# Shaping a nanobody against FlgB

The nanobody covered a surface of two characters on FlgB, a rod protein of the flagellar basal body from Bacillota. One part was a helical face lined with leucine, isoleucine and methionine. Beside it lay a more polar patch, where a strand carrying a tyrosine ran into a glutamate-bearing helix.

Target sequence: MSGLFSDTTLVALEKALDASGMRQKVIAHNIANVNTSGFKRSYVAFEEELQQALGRNRRLGLRRLDARHMGPARNLQEVQPQVKRDLSTSMRPDGNNVDIDLENTELAINSIMYNTAATRLNQKLQQLRYIINGGR

Starting nanobody: EVQLVESGGGVVQPGGSLRLSCAASGSISSFYYMAWYRQAPGKQRELVALILWNGSTFSADSVKGRFTISRVNAKDTVYLQMNSLRPEDTALYYCYMILLIDYERERYWGQGTLVTVSS

Structure prediction before any mutation:
């Protein structure tokens, strides 16, 4: 019975940390290619997949979402970060869609998400130590 | 197609306040983050503030304590409350959103709203 709380929260936190590590590499690669003609940036989609796996609530958005778009039937253990390529066009004449200001913002967001997940993981481990030590 | 509609810019005296708003038009299911950027004449565009899907916020040091980003409930509208405005806050302010449409990230910019702080 007590393992239920550890399985869900710890798995989500570990996956969030893994996603953040992957995202840092992808953003660094985008920035390294800011001058590469025709380059299309990539991003890591994780929070979307996690929301789908956790979002059994049909109240999300309520803007005429099709059931096919809800991403049903996946459990949390199956959610993995996915690298996706952003094929959008840009105003740059070389076809490159890297925007350094936006990539730097993504780095800042990733740092916030990493530190939050790491802090939450540490808090969860302290809770487990407290329980194991009989509430001290 | 989603469009971002900005409002609230204008001319204001130093020490005054303005509230910018940005609304996404169209049907969207959720967002990844919403943000305000600004670009002053002769300067690089800079992030002013952002709010994540989980409600976490960030503000640039240059506006910390004076500007507050917020959203109302689950709507796709973001606000920037700007207090204690200074001449150096004069800039074109842009709304930016990463929205989730059919499980894909879509990036949207507003057209910008001008804020002028002058005595």
């Amino acid at each position: 019975m007590s393992g239920l709380f550890s399985d869900t929260t710890l798995v989500a936190l570990e996956k969030a940390l893994d996603a953040s590590g992957m995202r840092q590499k992808v953003i660094a690669h985008n920035i390294a290619n800011v001058n590469t003609s025709g380059f299309k940036r990539s991003y890591v989609a994780f929070e979307e997949e996690l929301q789908q796996a956790l979002g059994r609530n049909r109240r999300l958005g309520l803007r005429r979402l099709d059931a096919r778009h809800m991403g049903p039937a996946r459990n949390l253990q199956e959610v993995q970060p996915q690298v996706k390529r952003d094929l959008s066009t840009s105003m740059r004449p070389d076809g490159n869609n890297v925007d350094i200001d936006l990539e730097n913002t993504e780095l800042a967001i990733n740092s916030i998400m990493y530190n939050t997940a790491a802090t939450r993981l540490n808090q969860k481990l302290q809770q487990l130590r407290y329980i194991i030590n009989g509430g001290r | 197609e989603v469009q971002l509609v900005e409002s609230g810019g204008g001319v204001v005296q130093p020490g005054g306040s303005l509230r910018l708003s940005c609304a996404a038009s169209g049907s969207i299911s959720s967002f990844y983050y919403m943000a305000w950027y600004r670009q002053a004449p002769g300067k690089q565009r800079e992030l002013v503030a952002l709010i994540l899907w989980n409600g976490s916020t960030f503000s640039a040091d240059s506006v910390k304590g004076r500007f507050t980003i917020s959203r109302v409930n689950a709507k796709d509208t973001v606000y920037l409350q700007m207090n204690s405005l200074r001449p150096e806050d004069t800039a074109l302010y842009y709304c930016y959103m990463i929205l989730l449409i059919d499980y894909e990230r879509e990036r949207y910019w507003g057209q910008g709203t001008l804020v002028t702080v002058s005595s």

All structures and outcomes here came from computation, and none was measured experimentally. Residues are numbered sequentially along each chain, without an antibody numbering scheme.

At the start, the nanobody's Tyr33, CDR2 and several framework side chains lay along the target helix from Leu102 to Met113, while CDR3 reached across the polar patch. Each design was made from, and compared with, the best one so far, called the parent.

## Design 1: S27A and R105G

With S27A and R105G, the design ranked lower and was dropped. In the parent, CDR3 Arg105 had rested on target Tyr43, hydrogen-bonded to the Val44 backbone and formed salt bridges with Glu47 and Glu48, whereas CDR1 Ser27 had no consistent partner. The variant could not be placed reliably. Losing the arginine side chain was a plausible cause, though it was not tested alone.

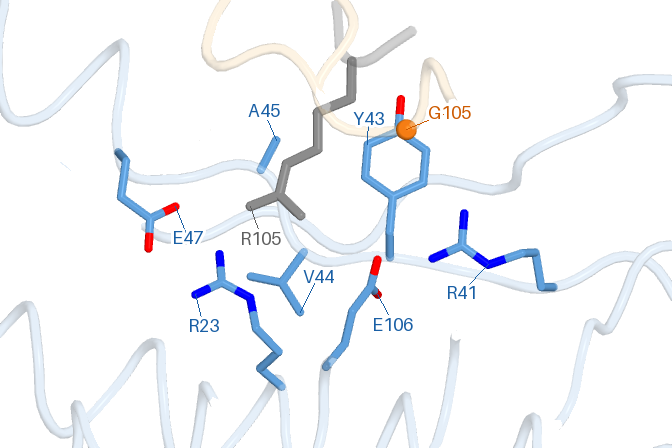
R105G, with the old side chain in gray, the new residue in orange and target residues including Tyr43, Val44 and Glu47 in blue. These views use one predicted model apiece and draw its polar contacts as dashes; a bond that most other predictions lack is treated as absent in the text.

## Design 2: S56L and Y103G

S56L and Y103G increased predicted affinity, and this design became the parent. In CDR2, Leu56 grazed target Ile112, where serine had made no lasting contact. In CDR3, Gly103 gave up the tyrosine's packing against target Gln52 and Met70 and only brushed Lys84. Extra hydrophobic surface or a more pliable loop may have helped, but such light contacts did not settle the matter.

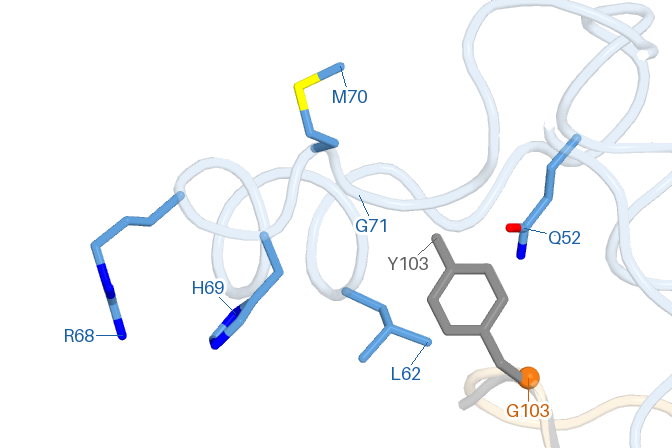
Y103G, shown with target residues including Gln52 and Met70.

## Design 3: Y96M and R105Y

The pair Y96M and R105Y ranked far lower, leaving the parent in place. Binder Tyr96 had covered target Leu102, and Arg105 had paired with the target's glutamates. No dependable binding mode emerged. Tyrosine could not have supplied those salt bridges, nor methionine a flat ring against the leucine, so either loss may have mattered.

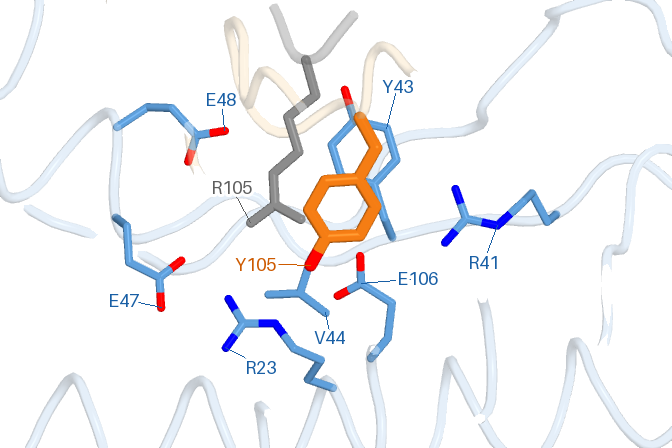
R105Y laid onto the earlier design's pose, near target Tyr43, Glu47 and Glu48.

## Design 4: W53Y, L100F, I101R and R107Q

Together, W53Y, L100F, I101R and R107Q ranked higher and were carried forward. Tyr53 kept the tryptophan's contact with target Glu47 and also reached Met113. Phe100 spread over target Tyr43, Ala45 and Glu48, where leucine had met only Glu48. Position 101, previously free, now skimmed target Glu48. Gln107, just touching target Leu102, lost a salt bridge to Asp86 but also removed a positive charge from beside Arg41.

Elsewhere, binder Tyr32 and Tyr33 gained hydrogen bonds to target Arg23 and Glu106, respectively. Binder Arg105 lost its bonds to Val44 and Glu47, along with its closeness to the like-charged Arg23. Broader aromatic packing and less repulsion were reasonable explanations, but the gain belonged to the whole set.

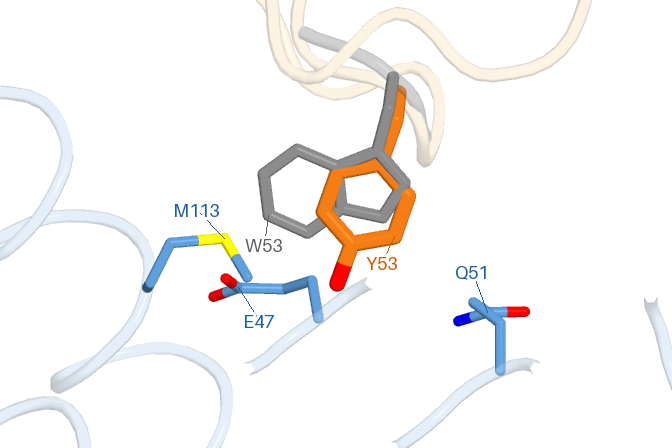
W53Y beside target Glu47, Gln51 and Met113.

## Design 5: S30N, Y53S, E104L and Q107R

Predicted affinity decreased sharply with S30N, Y53S, E104L and Q107R, and none was kept. Binder Ser30 had been free of the target, but Tyr53 had spanned Glu47 and Met113, and Glu104 had made a hydrogen bond to target Tyr43 and a salt bridge to Lys84. The new complex was too uncertain to read. Removing both the ring and the carboxylate probably hurt, and Arg107 may have restored repulsion with target Arg41.

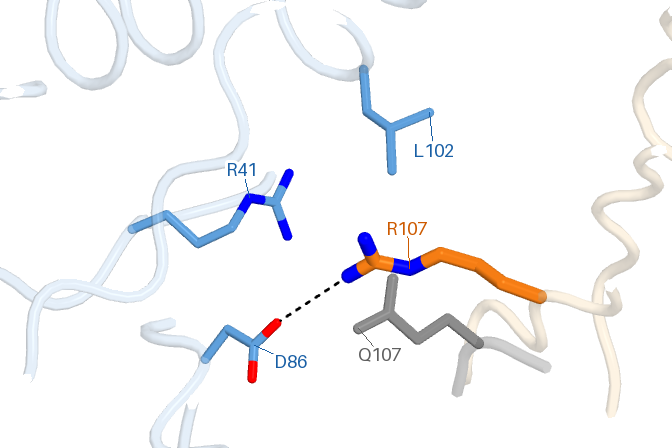
Q107R with target Arg41, Asp86 and Leu102.

## Design 6: S29F and F31I

The CDR1 substitutions S29F and F31I ranked lower and were set aside. Neither position held a stable contact with FlgB before or after, yet the nanobody adopted a different pose. Direct contacts did not explain the result; a change in loop shape was one possibility.

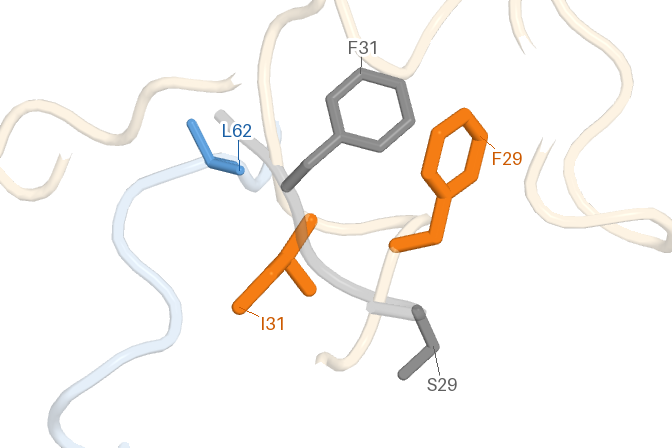
S29F and F31I with target Leu62, the old binder laid onto the new pose.

## Design 7: L52W and D102R

Combining L52W with D102R brought a large decrease in predicted affinity, so the parent stayed. Binder Leu52 had nestled against target Ile109 and Met113, while the backbone of binder Asp102 had hydrogen-bonded to Glu48. Arginine might have seemed a better neighbor for that glutamate, but no convincing pose was found. Tryptophan may have crowded the helix, or arginine may have disturbed CDR3.

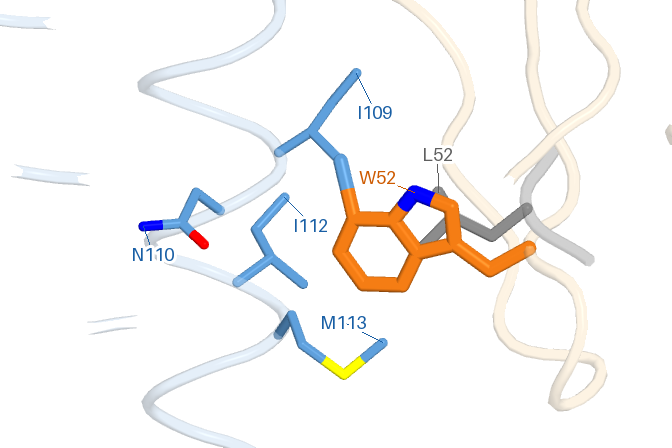
L52W among target Ile109, Asn110, Ile112 and Met113.

## Design 8: Y32R and L50Y

The design carrying Y32R and L50Y ranked far below the parent and was discarded. Tyr32 had hydrogen-bonded to target Arg23 and leaned on Glu47, and Leu50 had sat against target Ile109. Without a trustworthy structure, the causes could only be inferred: Arg32 would have put a like charge near Arg23, and Tyr50 would have needed more room on the helix.

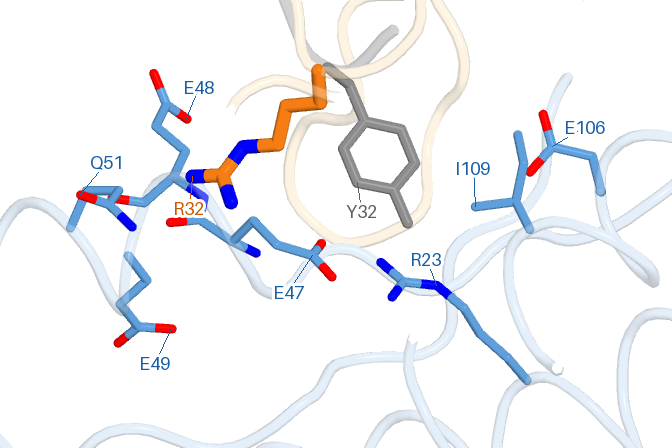
Y32R laid onto the earlier design's pose, with target residues including Arg23 and Glu47.

## Design 9: Y53S and F58Y

Y53S and F58Y decreased predicted affinity and were not retained. Ser53 no longer reached target Glu47 or Met113, whereas Tyr58 lay against target Ile112 as phenylalanine had. The contacts therefore suggested that the missing ring at 53 was the liability, although the substitutions came as a pair.

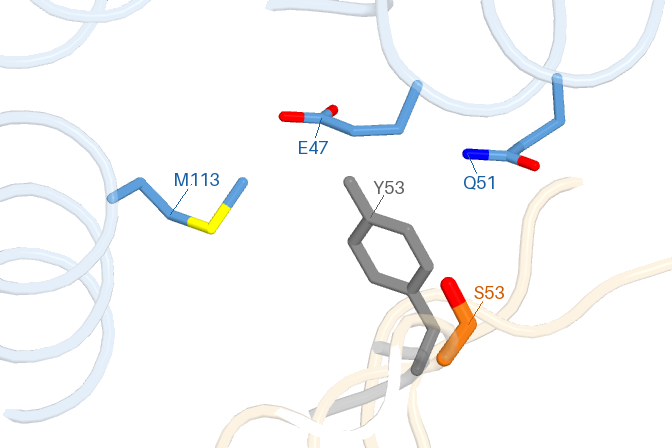
Y53S with target Glu47, Gln51 and Met113.

## Design 10: Y53S and F100Y

When Y53S came with F100Y, the design ranked far lower, and the parent was unchanged. The original rings had covered target Glu47 and Met113 from position 53, and Tyr43, Ala45 and Glu48 from position 100. The variant had no well-defined placement. The steeper fall than in design 9 hinted that a hydroxyl at 100 was poorly accommodated, though the designs also differed at 58.

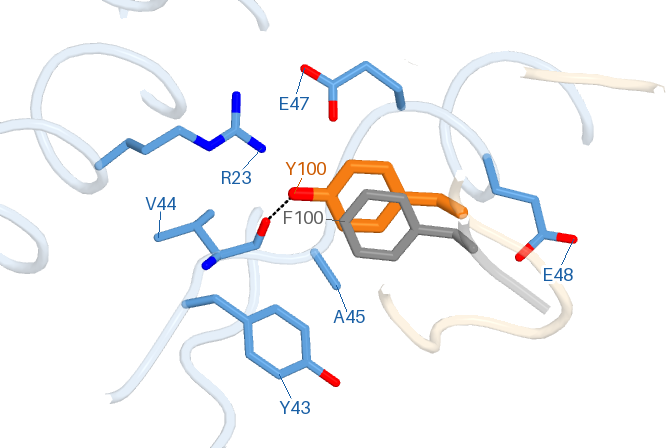
F100Y beside target residues including Tyr43, Ala45 and Glu48.

## Design 11: Y32G, Y33D, F100H and D102N

The set Y32G, Y33D, F100H and D102N ranked lower and went no further. Gly32 lost contact with target Arg23 and Glu47, and Asn102 with Glu48. Asp33 kept only Ile109 from the tyrosine's footprint on target Thr105, Glu106 and Ile109. His100 traded the packing around target Tyr43 for a hydrogen bond to Glu106.

The pose shifted, bringing new contacts along the helix but costing binder Tyr37 its packing and Arg45 its salt bridge to Asp99. The gains apparently did not make up for these losses.

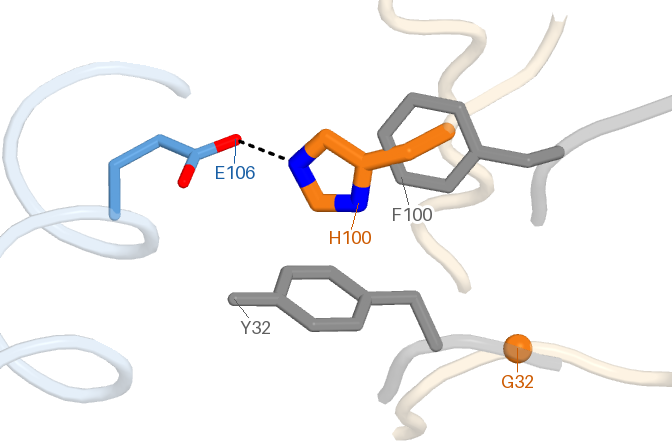
F100H and Y32G with target Glu106, the old binder laid onto the new pose.

## Design 12: Y53W and D102P

Y53W with D102P lowered predicted affinity greatly, and the parent stood. Tyr53 had contacted target Glu47 and Met113, and Asp102 had bonded to Glu48 through its backbone; the variant gave no credible arrangement to compare. Since tryptophan had occupied 53 in the starting complex, proline was the more suspicious change. It restricts the backbone and lacks an amide hydrogen to donate.

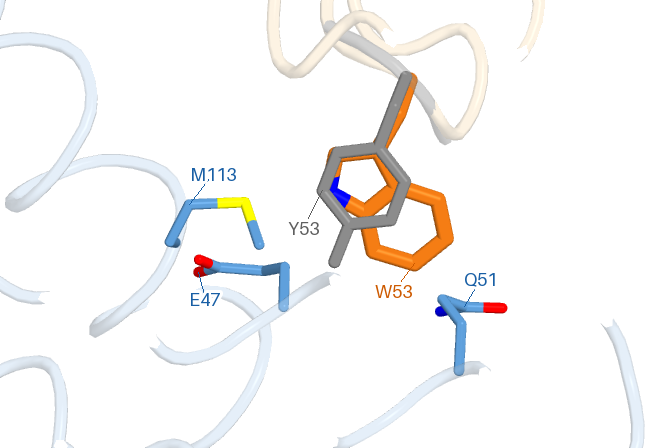
Y53W laid onto the earlier design's pose, beside target Glu47, Gln51 and Met113.

## Design 13: Y32W and L52A

After Y32W and L52A, the design ranked much lower and was abandoned. Its position on FlgB was uncertain. Tryptophan lacked the hydroxyl that suited Tyr32 to bonding with target Arg23, and alanine was probably too short to fill the place of Leu52 against target Ile109 and Met113.

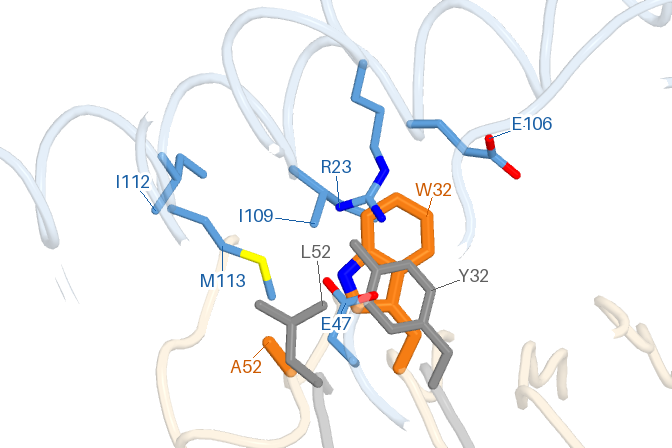
Y32W and L52A with target residues including Arg23, Glu47, Ile109 and Met113.

## Design 14: L52G and D102E

Predicted affinity decreased with L52G and D102E, so neither was adopted. Gly52 left target Ile109 and Met113, and Glu102 exchanged the backbone bond to target Glu48 for a faint contact with Lys84. As the pose shifted, binder Gln107 settled on target Leu102, but Tyr32 lost Arg23 and Glu47, and Tyr33 lost its hydrogen bond to Glu106. Changes in CDR2 and CDR3 thus seemed to unseat CDR1 too.

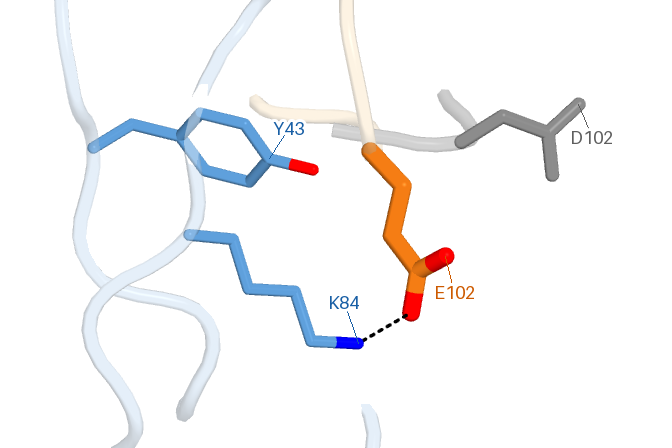
D102E near target Tyr43 and Lys84, the old binder laid onto the new pose.

## Design 15: F58Y and I98V

F58Y and I98V ranked higher, giving a new parent. The ring at 58 still rested on target Ile112, and Val98, like isoleucine, only grazed target Glu106. Binder Tyr37 lost its packing against Thr105. These contacts did not account for the gain, but the result fitted the idea that design 9 had suffered mainly from Ser53.

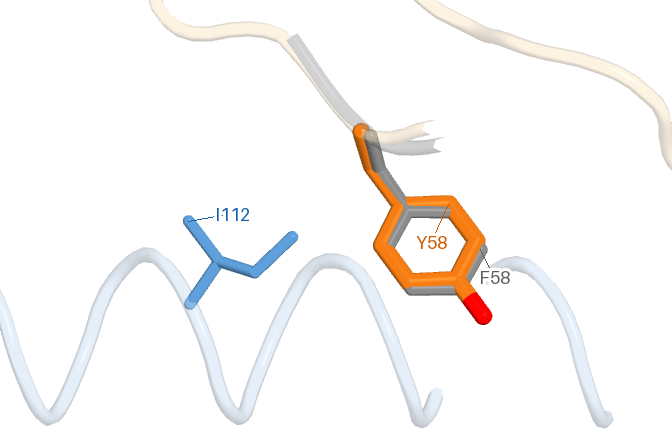
F58Y next to target Ile112.

## Design 16: Y58R and V98L

Y58R and V98L left predicted affinity essentially unchanged, and the parent was kept. Arg58 took over the tyrosine's contact with target Ile112, presumably through its aliphatic stem, and Leu98 remained at the fringe of target Glu106. Binder Arg45 gained packing against Asp101, while Tyr33 lost its hydrogen bond to Glu106 and Phe100 its packing against Ala45 and Glu48. These changes were perhaps small or offsetting.

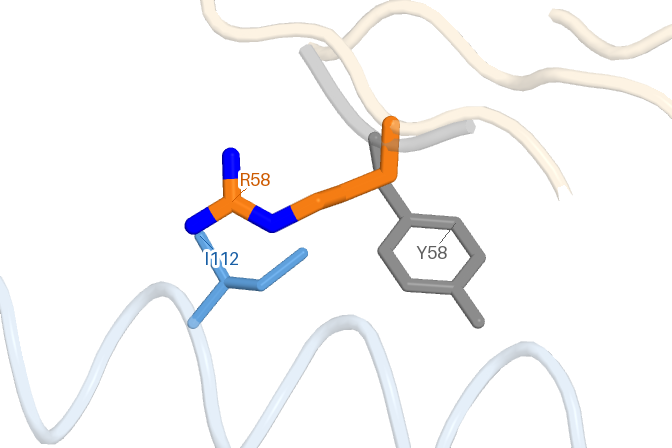
Y58R next to target Ile112.

## Design 17: Y32H, Y53R, R101K and E104W

The combination of Y32H, Y53R, R101K and E104W ranked far lower and was rejected. No reliable complex was obtained. Arg101 had only skimmed target Glu48, so lysine looked a mild change. The others replaced the tyrosines flanking target Glu47 and the carboxylate that had engaged target Tyr43 and Lys84, and any of those losses could have contributed.

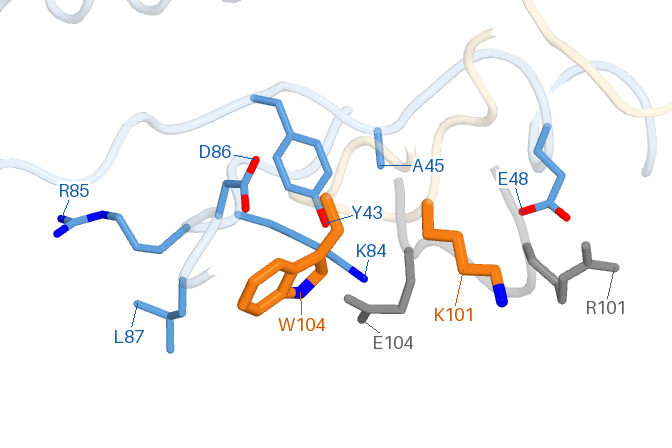
E104W and R101K laid onto the earlier design's pose, near target Tyr43, Glu48 and Lys84.

## Design 18: Y53W, L56S, R101V and G103Y

Y53W, L56S, R101V and G103Y decreased predicted affinity and were not carried forward. Trp53 preserved the contacts with target Glu47 and Met113, and Val101 remained peripheral. Ser56 merely brushed target Ile112, where leucine had by now been packing against Ile112 and Thr116. Tyr103 kept the backbone bond to target Glu48 and met Glu49, but lost the bond to Lys84, and binder Phe100 came off Glu48. This agreed with design 2, again without separating positions 56 and 103.

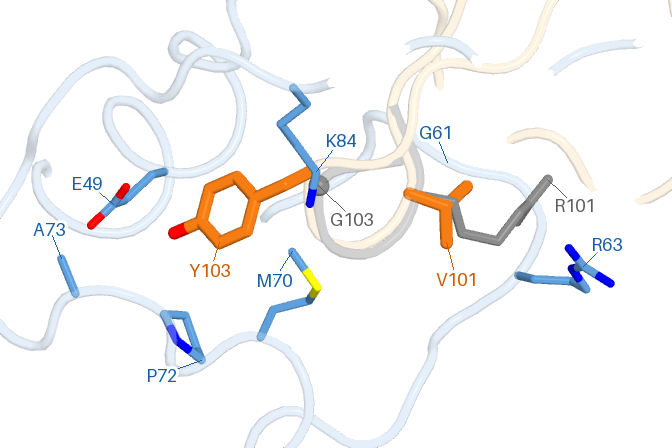
G103Y and R101V with target residues including Glu49 and Lys84.

## What FlgB wants from a binder

Design 15 was the best overall. It ranked far higher than the start, with a moderately confident predicted interface, and carried W53Y, S56L, F58Y, I98V, L100F, I101R, Y103G and R107Q.

Final nanobody: EVQLVESGGGVVQPGGSLRLSCAASGSISSFYYMAWYRQAPGKQRELVALILYNGLTYSADSVKGRFTISRVNAKDTVYLQMNSLRPEDTALYYCYMVLFRDGEREQYWGQGTLVTVSS

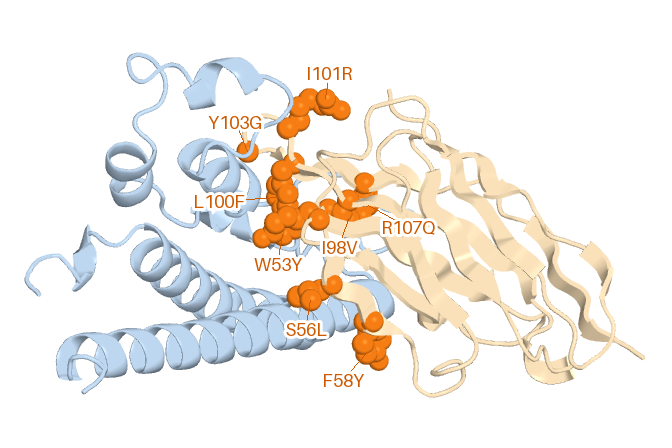
The whole final complex, with FlgB in pale blue, the nanobody in pale orange and the side chains that differ from the start as orange spheres.

Along the target helix, the predictions favored continuous hydrophobic cover. Binder leucines at 50, 52 and 56 covered the stretch from Ile109 to Thr116, and position 58 met Ile112 with either a ring or a long arginine chain. Toward the other end, binder Tyr37, Tyr96 and Trp109 gathered around Leu102, Leu47 lay on Thr105, and Arg45 paired with Asp99 and Asp101. The framework residues among these were never varied.

Toward the polar patch, the predictions favored aromatic rings with well-placed polar groups. Binder Tyr32 and Tyr33 combined packing with hydrogen bonds to Arg23 and Glu106, Tyr53 spanned Glu47 and Met113, and Phe100 lay over Tyr43, Ala45 and Glu48. The binder backbone at 102 and 103 bonded to Glu48, acidic Glu104 paired with Lys84, and basic Arg105 rested on Tyr43 while pairing with Glu106.

The changes to avoid, by these predictions, were resizing binder Leu52, shrinking 53 to serine, and replacing Tyr32, Asp102, Glu104 or Arg105. Every substitution was tried alongside others, so each of these preferences remained an inference.